# Reading a Helical Target Through One Nanobody, Mutation by Mutation

The most distinctive residue in this site is a phenylalanine at the very end of the target chain. It is the target's only phenylalanine, and there is no tyrosine or tryptophan anywhere. Around it lies a mostly helical surface of alanines, lysines and glutamates, with little for a binder to grip by shape alone.

The target is a DUF1542 domain-containing protein from Staphylococcus haemolyticus. The binder is a nanobody, numbered sequentially along the chain shown rather than by an antibody scheme. Every structure and outcome here is computed; none has been measured.

Target sequence: MQPAVVKKDQAKAEIDNVAQAKKAEIDRNSNATEEEKVAAKSKVDEAATTIKQAIDKAVNNSEVDNAIDVGKTAINNIEADNSAKSKAIKHLQELVKQQMTKIEF

Starting nanobody: QVQLVQSGGGLVQAGGSLRLSCAASVRLFGLYDVGWYRQAPGKQRELVADINIFSSPNYADSGKGRFTISRDNAKNTVYLQMNRLKPEDTAVYYCHAGPLVNRKSSAWGQGTQVTVSS

Modelled complex:
């Protein structure tokens, strides 16, 4: 069985790879200003830091895998621009949360 | 697995303030989106506010400008500060925690009554 230290190092490397890929995507966003790109990349870095801290606190492989899944989802949802498309996506996400509440009840 | 224990609430006159707290018994609280919902008699439960794992808040129109959600990941706690309360804010308030990717792990608090008298 591989030691937990090696799995955590691999998980953090995975998060860093996802973060780097997302920052490259942000740089390619022709609808965003340079200020918006810098702000979005800062959010990507904050997300990566948050997830790596959670990986460090994990005590089993399941918790490490969960942190990876949360991290990939959170990082991939970061958008650079404030276009109508991005605002519509956020509105749809809120509607989905409201619908999921009805399903859970 | 996830248990949410609420505190705060009660009776307050219109214009007053209340602070709701919700403490979570989970490992890795920082991986959860957490929020507050409310349900008034005869109405469906509705979102009041939520806050994602990066402490970025989202507010429903009903409380925007009057309510502030915050989280303290060191204490596994989410807060709702409610100012300038109105009688229409009267409801049972529930905290909710759910991970971004796995809704099977979501949980609700026990509910707390907020009553705003005119």
């Amino acid at each position: 069985m591989q030691p937990a230290v090696v799995k955590k190092d691999q998980a953090k490397a995975e998060i860093d790879n996802v973060a780097q890929a997302k920052k490259a995507e942000i740089d390619r966003n022709s609808n965003a200003t340079e200020e918006e790109k810098v702000a979005a990349k800062s959010k990507v870095d904050e997300a990566a830091t948050t997830i790596k801290q959670a990986i460090d606190k994990a005590v089993n492989n399941s918790e490490v895998d969960n942190a990876i899944d949360v991290g990939k989802t959170a990082i991939n949802n970061i958008e650079a621009d404030n276009s109508a498309k991005s605002k519509a996506i956020k509105h749809l996400q809120e509607l989905v949360k409201q619908q999921m509440t009805k399903i859970e009840f | 697995q996830v248990q949410l224990v609420q505190s705060g609430g009660g009776l307050v006159q219109a214009g007053g303030s209340l602070r709701l707290s919700c403490a979570a018994s989970v490992r890795l609280f920082g991986l959860y989106d957490v929020g507050w919902y409310r349900q008034a008699p005869g109405k469906q439960r509705e979102l009041v506010a939520d806050i994602n794992i990066f402490s970025s808040p989202n507010y429903a129109d009903s409380g925007k400008g009057r309510f502030t959600i915050s989280r303290d990941n060191a204490k596994n706690t989410v807060y709702l500060q409610m100012n300038r309360l109105k009688p229409e804010d009267t409801a049972v308030y529930y905290c909710h925690a759910g991970p971004l990717v796995n809704r099977k792990s979501s949980a609700w608090g026990q509910g707390t009554q907020v009553t705003v008298s005119s």

The starting nanobody has no reliable modelled pose. Each candidate is compared with the incumbent, the best design so far.

## N58→S

Problem: N58 sits in CDR2, and without a trusted pose its contacts are unknown. Does N58→S improve binding, or is it a liability?

Solution: Neither; it's predicted to be neutral, and the incumbent stays. S58 has no dependable pose either, so no contacts can explain the result. Both side chains are small to medium and polar, so the change is chemically mild.

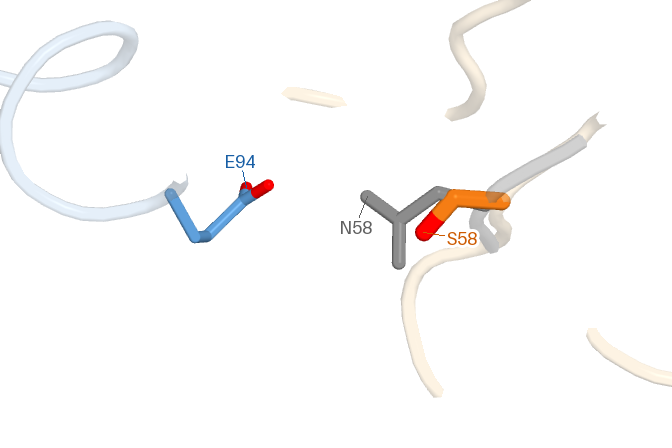
N58→S near target residue E94, with the old side chain in gray, the new one in orange and the target in blue. In every panel, a dashed line is a polar contact in that particular model; some don't hold up in repeat predictions, and the text doesn't count them.

## F54→M

Problem: F54 is also in CDR2, its contacts equally unknown. Would swapping the incumbent for the F54→M candidate improve our hit against the target?

Solution: Yes, a large predicted improvement, and M54 is carried forward. A trusted pose now appears, with M54 resting against the target's K43, A47 and I78. A flexible, unbranched hydrophobic chain probably suits this mix of small, greasy and long side chains better than a rigid ring.

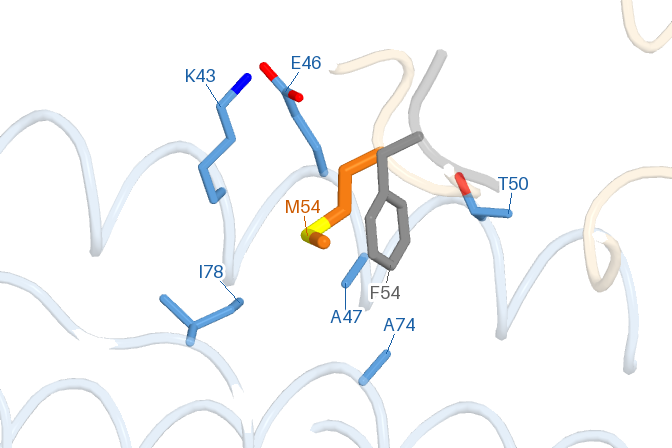
F54→M among target residues K43, E46, A47, T50, A74 and I78.

## I53→R

Problem: Next door in CDR2, I53 makes a backbone hydrogen bond to the target's T50, while its side chain lies against A74. True or false: the I53→R candidate binds the target less tightly than the incumbent does.

Solution: True; it is predicted to bind far less tightly, and the incumbent stays. The reliable pose disappears, leaving no contacts to read for R53. A likely reason is that a long, charged side chain replaces a hydrophobic one beside an alanine.

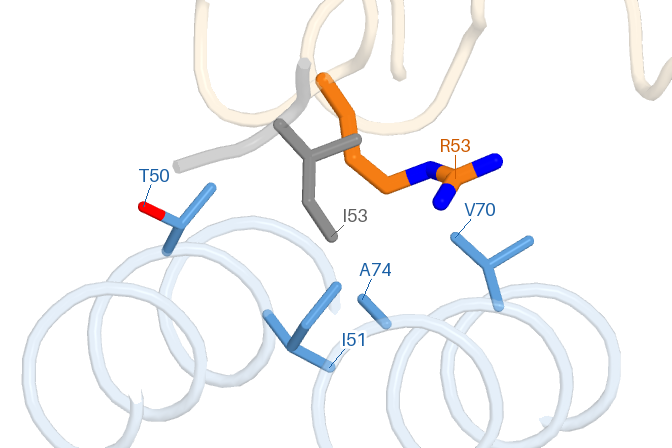
I53→R with target residues T50, I51, V70 and A74.

## R27→Y / D50→Q

Problem: In CDR1, R27's side chain hydrogen-bonds to the backbone of the target's K57, touches V59 and forms a salt bridge with E63. In CDR2, D50 pairs with K97. Do R27→Y / D50→Q improve binding, or are they a liability?

Solution: They're a liability, with a large predicted loss, and the incumbent stays. Neither new residue has a dependable pose. Both mutations remove a charge that faced an opposite charge on the target, which may explain the loss, but the pair cannot show which one matters more.

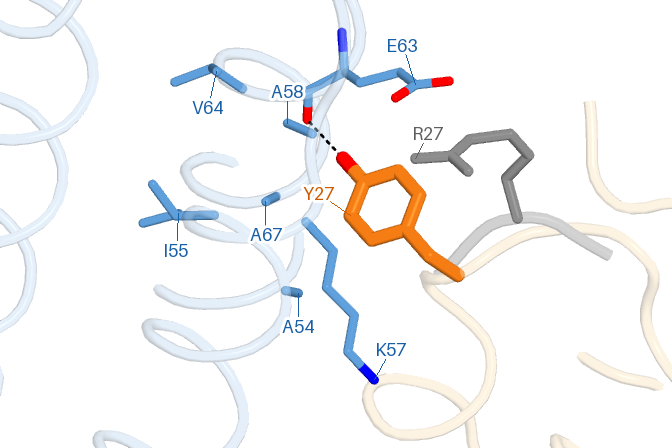
R27→Y with target residues A54, I55, K57, A58, E63, V64 and A67.

## G30→E

Problem: G30, in CDR1, only grazes the target's T50. Would swapping the incumbent for the G30→E candidate improve our hit against the target?

Solution: Yes, a predicted improvement, and E30 joins M54 in the incumbent. E30 contacts T50, A54 and K57, and forms a salt bridge with K57. Elsewhere, the binder's S106 gains a hydrogen bond to E104 and its W108 meets T101. The simplest inference is that a negative charge finds a partner in the target's lysine.

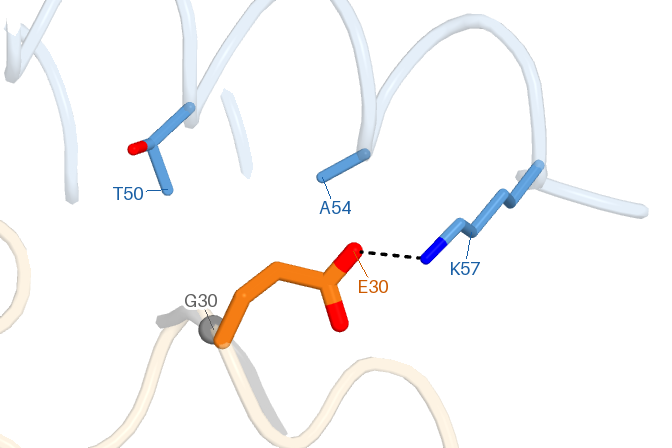
G30→E beside target residues T50, A54 and K57.

## P99→R / R103→K

Problem: P99 and R103 both sit in CDR3, and neither holds a steady contact with the target. True or false: the P99→R / R103→K candidate binds the target less tightly than the incumbent does.

Solution: False; binding is predicted to be roughly equal, and the incumbent stays. R99 makes only slight contact with N66, while K103 reaches M100 and the binder's Q44 meets K102. The hydrogen bond from S106 to E104 is lost. These modest gains and losses may offset each other.

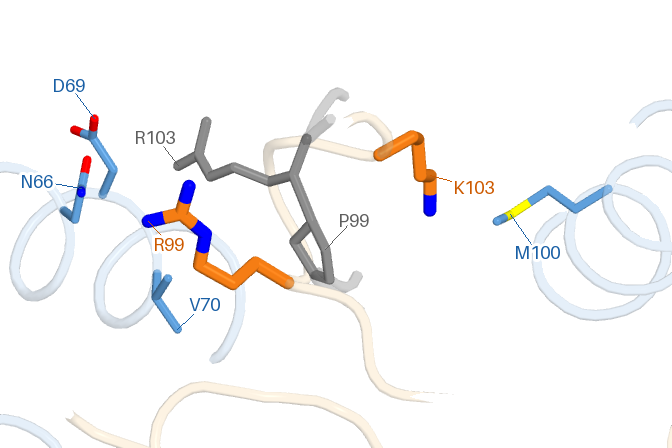
P99→R and R103→K with target residues N66, D69, V70 and M100.

## L31→K

Problem: L31, in CDR1, nestles against the target's A54, A67 and V70. Does L31→K improve binding, or is it a liability?

Solution: It's a liability, with a large predicted loss, and the incumbent stays. K31 has no trustworthy pose. Its positive charge is probably a poor match for a patch of three hydrophobic residues.

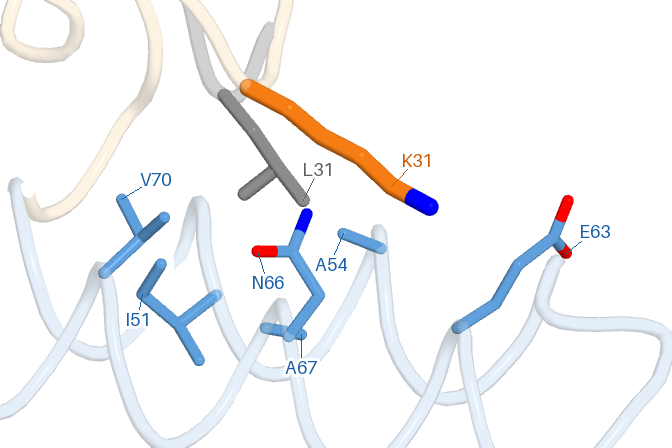
L31→K, laid onto the earlier design's pose, with target residues I51, A54, E63, N66, A67 and V70.

## D33→P / M54→V

Problem: D33, in CDR1, just brushes the target's K97. M54, in CDR2, covers K43, A47 and I78. Would swapping the incumbent for the D33→P / M54→V candidate improve our hit against the target?

Solution: No, it's a predicted lateral change, and the incumbent stays. P33 has no steady contact, and V54 keeps only A47, as expected of a shorter side chain. The binder's L31 and L100 gain N66, and I53 gains V70. Y37 loses T101, R45 loses F105, and D50 loses its salt bridge with K97. The contacts don't settle why the balance comes out even.

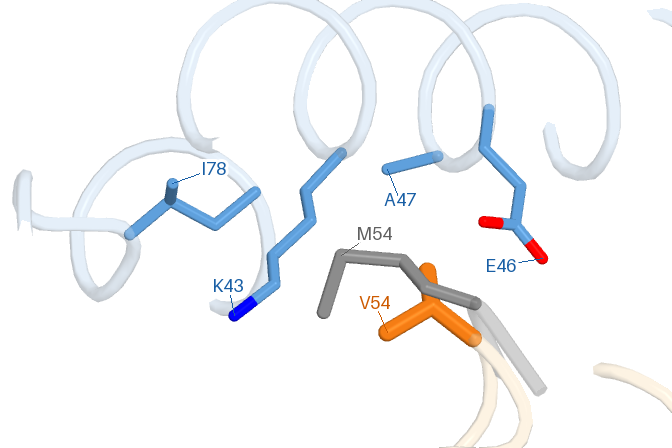
M54→V with target residues K43, E46, A47 and I78.

## P99→R

Problem: Here P99→R stands alone in CDR3, replacing a proline without a steady target contact. True or false: the P99→R candidate binds the target less tightly than the incumbent does.

Solution: False; binding is predicted to be roughly equal, and the incumbent stays. R99 again makes only a glancing contact with N66, while the binder's H96 picks up M100. A longer, charged side chain seems to find little to hold here.

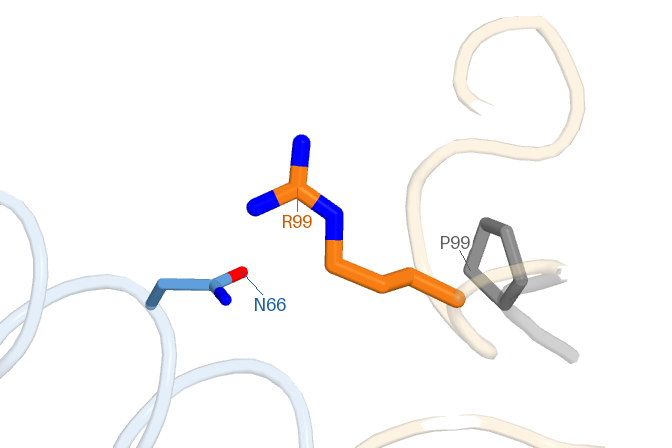
P99→R near target residue N66.

## E30→A / S55→G

Problem: E30, in CDR1, contacts the target's T50, A54 and K57, with a salt bridge to K57. S55, in CDR2, has no steady contact. Do E30→A / S55→G improve binding, or are they a liability?

Solution: They're a predicted liability, and the incumbent stays. A30 barely reaches T50, and G55 touches nothing steadily. Losing the charge pair with K57 is a plausible cause, though S55→G was changed at the same time and its share is unknown.

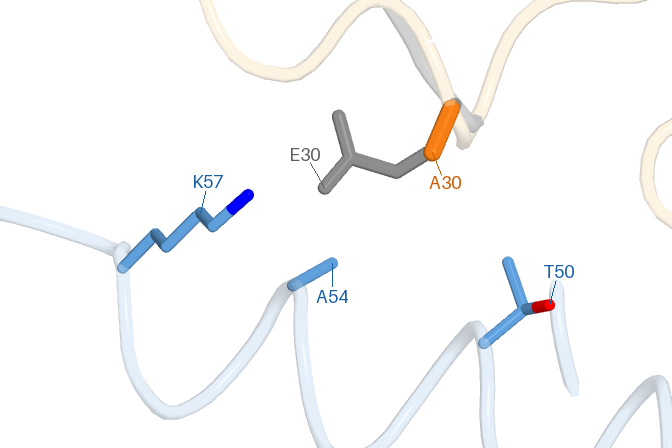
E30→A with target residues T50, A54 and K57.

## R27→M / S106→T

Problem: R27, in CDR1, hydrogen-bonds to the backbone of the target's K57, touches V59 and pairs with E63. S106, in CDR3, hydrogen-bonds to E104. Would swapping the incumbent for the R27→M / S106→T candidate improve our hit against the target?

Solution: No, a large predicted setback, and the incumbent stays. The binder shifts on the target. M27 only skims A54 and E63, and T106 has no steady contact. E30 loses A54, and L100 loses T73 and A74. Methionine cannot replace arginine's charge, a likely contributor, but the two mutations are not separated.

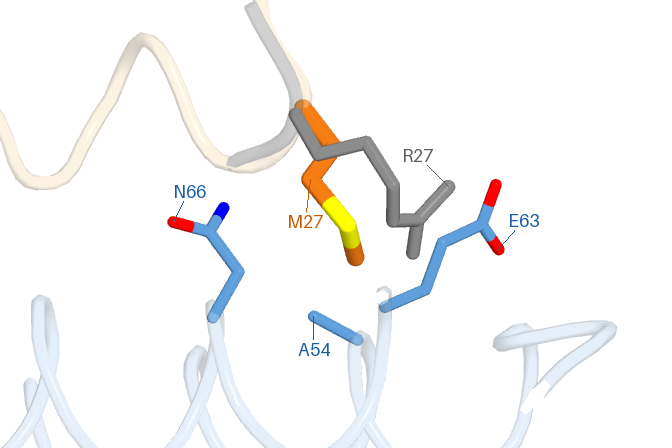
R27→M, with the old binder laid onto the new pose, near target residues A54, E63 and N66.

## L28→M / L100→Y

Problem: L28, in CDR1, contacts the target's A54, K57 and E63. L100, in CDR3, lies against T73 and A74. True or false: the L28→M / L100→Y candidate binds the target less tightly than the incumbent does.

Solution: True; it is predicted to bind less tightly, and the incumbent stays. M28 trades K57 for A58, while Y100 adds V70 to its old contacts. R27 shifts from E63 to K57 in its packing, and M54 loses K43. The contacts are rearranged rather than plainly depleted, so they don't identify the cause.

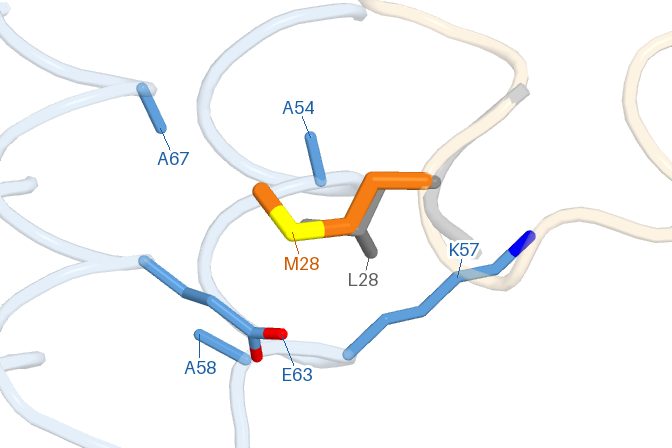
L28→M with target residues A54, K57, A58, E63 and A67.

## R103→P

Problem: R103, in CDR3, has no steady contact with the target. Does R103→P improve binding, or is it a liability?

Solution: Neither; it's predicted to be neutral, and the incumbent stays. P103 makes no steady contact either. H96 gains M100, while S106 loses its hydrogen bond to E104 and W108 loses T101. Removing a charge that had no settled partner probably costs little.

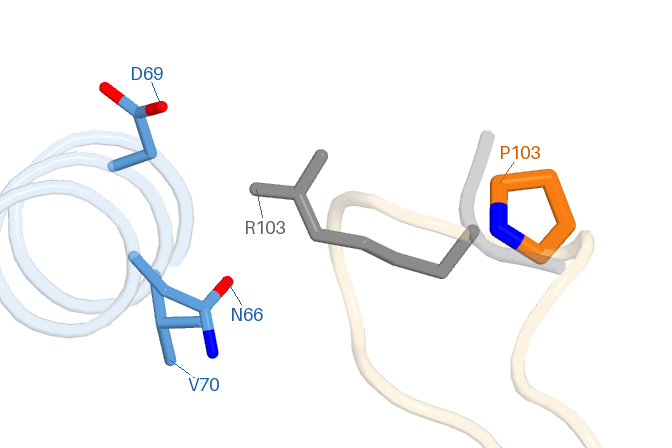
R103→P with target residues N66, D69 and V70.

## L28→Y

Problem: L28, in CDR1, covers the target's A54, K57 and E63. Would swapping the incumbent for the L28→Y candidate improve our hit against the target?

Solution: No, a large predicted setback, and the incumbent stays. Y28 has no dependable pose, so its contacts can't be read. The larger, more polar side chain may simply fit poorly where leucine sat.

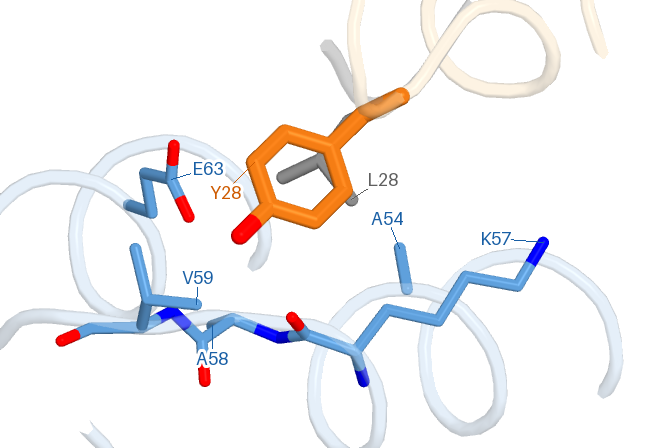
L28→Y, laid onto the earlier design's pose, with target residues A54, K57, A58, V59 and E63.

## L31→W

Problem: L31, in CDR1, rests on the target's A54, A67 and V70. True or false: the L31→W candidate binds the target less tightly than the incumbent does.

Solution: True; it is predicted to bind far less tightly, and the incumbent stays. W31 has no reliable pose. Since tryptophan is also hydrophobic, its much greater size is the likelier problem.

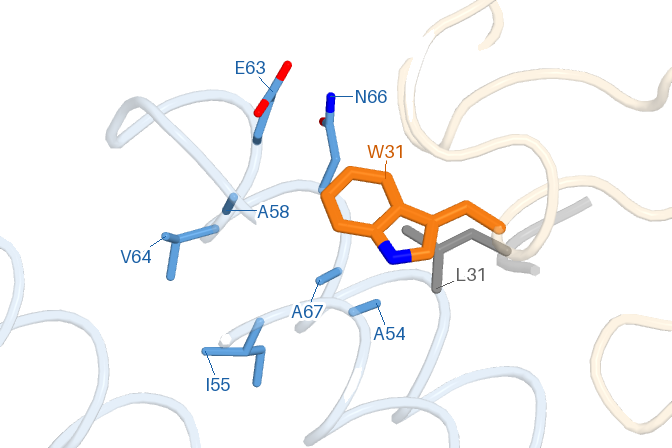
L31→W with target residues A54, I55, A58, E63, V64, N66 and A67.

## E30→N / L100→Y

Problem: E30, in CDR1, touches the target's T50 and A54 and forms a salt bridge with K57. L100, in CDR3, contacts T73 and A74. Do E30→N / L100→Y improve binding, or are they a liability?

Solution: They're a predicted liability, and the incumbent stays. N30 hydrogen-bonds to K57 and to the backbone of T50, and Y100 gains V70 and a hydrogen bond to N77. The backbone of the binder's N73 also bonds to K57. Despite these additions, N30 lacks the negative charge that paired with K57, a possible reason for the loss; L100→Y may also contribute.

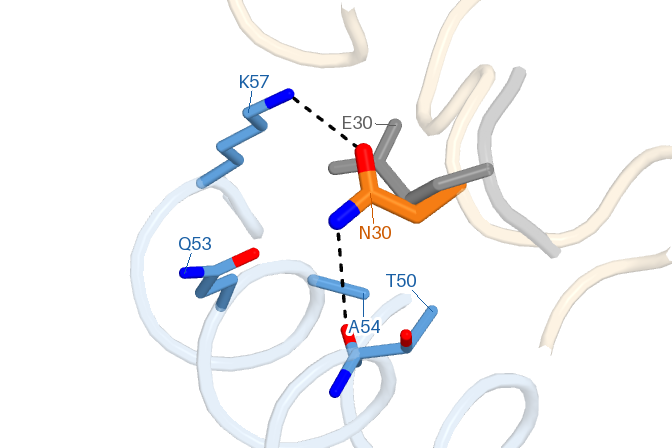
E30→N with target residues T50, Q53, A54 and K57.

## V34→M / P99→H

Problem: V34, in CDR1, and P99, in CDR3, both lack steady contacts with the target. Would swapping the incumbent for the V34→M / P99→H candidate improve our hit against the target?

Solution: Yes, a predicted improvement, and M34 and H99 join the incumbent. H99 forms a hydrogen bond with N66, while M34 still has no steady contact. The new polar contact may help, but the mutations came together, so neither can claim the gain.

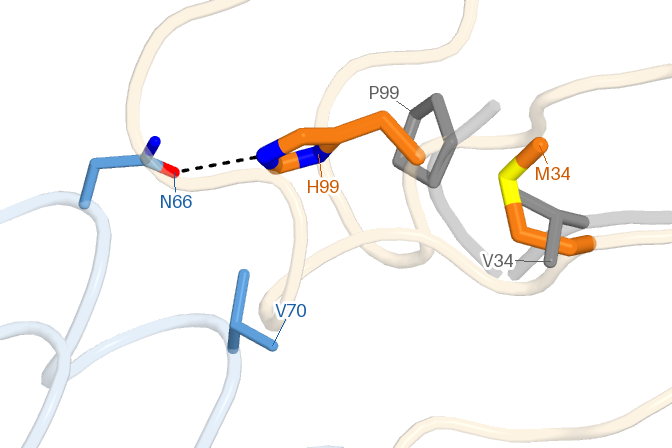
V34→M and P99→H with target residues N66 and V70.

## L28→Y, on the updated incumbent

Problem: The same CDR1 mutation now meets a background carrying M34 and H99. L28 still contacts the target's A54, K57 and E63. True or false: the L28→Y candidate binds the target less tightly than the incumbent does.

Solution: True; it is predicted to bind far less tightly, and the incumbent stays. This time Y28 has a readable pose: it touches A54, K57, A58 and E63, and hydrogen-bonds to E63 and to the backbones of K57 and A58. R103 gains M100, but E30 loses its packing on K57 and W108 loses E104. The added contacts don't explain so large a loss.

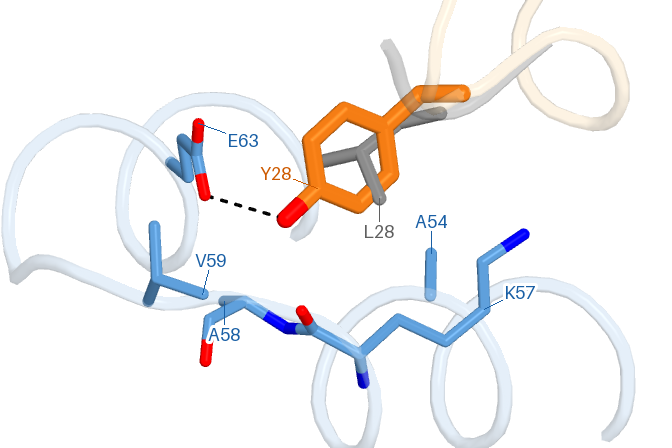
L28→Y on the updated incumbent, with target residues A54, K57, A58, V59 and E63.

## S106→N

Problem: S106, in CDR3, has only slight contact with the target's M100 and E104. Does S106→N improve binding, or is it a liability?

Solution: Neither; it's predicted to be neutral, and the incumbent stays. N106 gains a hydrogen bond to E104, and R103 meets M100, but W108 loses its contact with E104. One contact with E104 may be standing in for another.

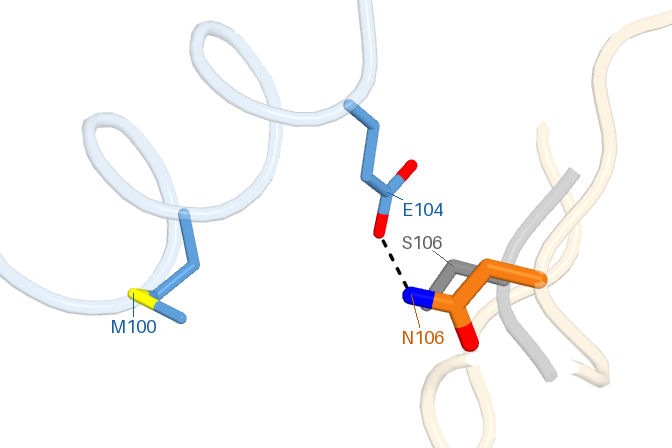
S106→N with target residues M100 and E104.

## What this target wants from a binder

The best design overall is the incumbent carrying F54→M, G30→E, V34→M and P99→H. It is predicted to be far better than the start, with a confident modelled interface.

Final nanobody: QVQLVQSGGGLVQAGGSLRLSCAASVRLFELYDMGWYRQAPGKQRELVADINIMSSPNYADSGKGRFTISRDNAKNTVYLQMNRLKPEDTAVYYCHAGHLVNRKSSAWGQGTQVTVSS

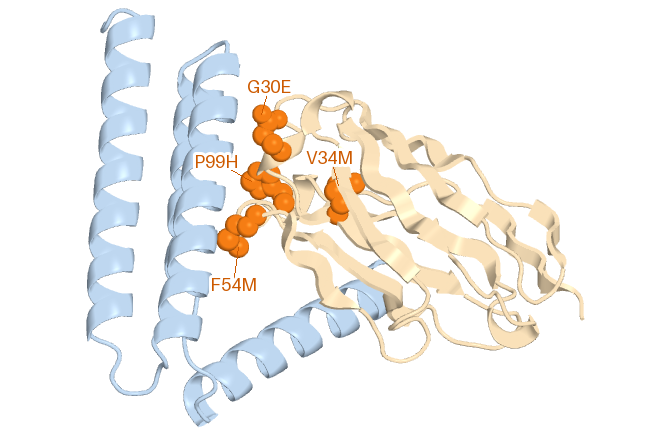
The whole final complex, target in pale blue and binder in pale orange, with side chains that differ from the start shown as orange spheres.

The predictions favor a CDR1 that matches charge and greasy surface together. Position 30 wants a negative charge facing the target's K57: adding glutamate helped by itself, and both candidates that removed it fared worse, though each carried a second mutation. Position 27 appears to want arginine, near E63 and the backbone of K57; both replacements lost heavily, but never alone. Leucine is favored at 28, where tyrosine failed twice, and at 31, where neither lysine's charge nor tryptophan's bulk was tolerated.

In CDR2, keep a hydrophobic residue at 53 and avoid arginine there. Methionine at 54 is strongly favored over phenylalanine; valine came out even, but only alongside D33→P. D50 pairs with K97, yet its importance is unsettled: one losing candidate replaced it together with R27, and another lost the salt bridge without a predicted penalty.

CDR3 looks more forgiving at 103 and 106. Histidine at 99 can reach N66, though its benefit is not separated from V34→M, and arginine there was neutral. Leucine at 100 is the cautious choice, since tyrosine appeared only in losing pairs. Y37, R45 and W108 contact the target's far end, including F105, but were never mutated, so their contribution remains an open question.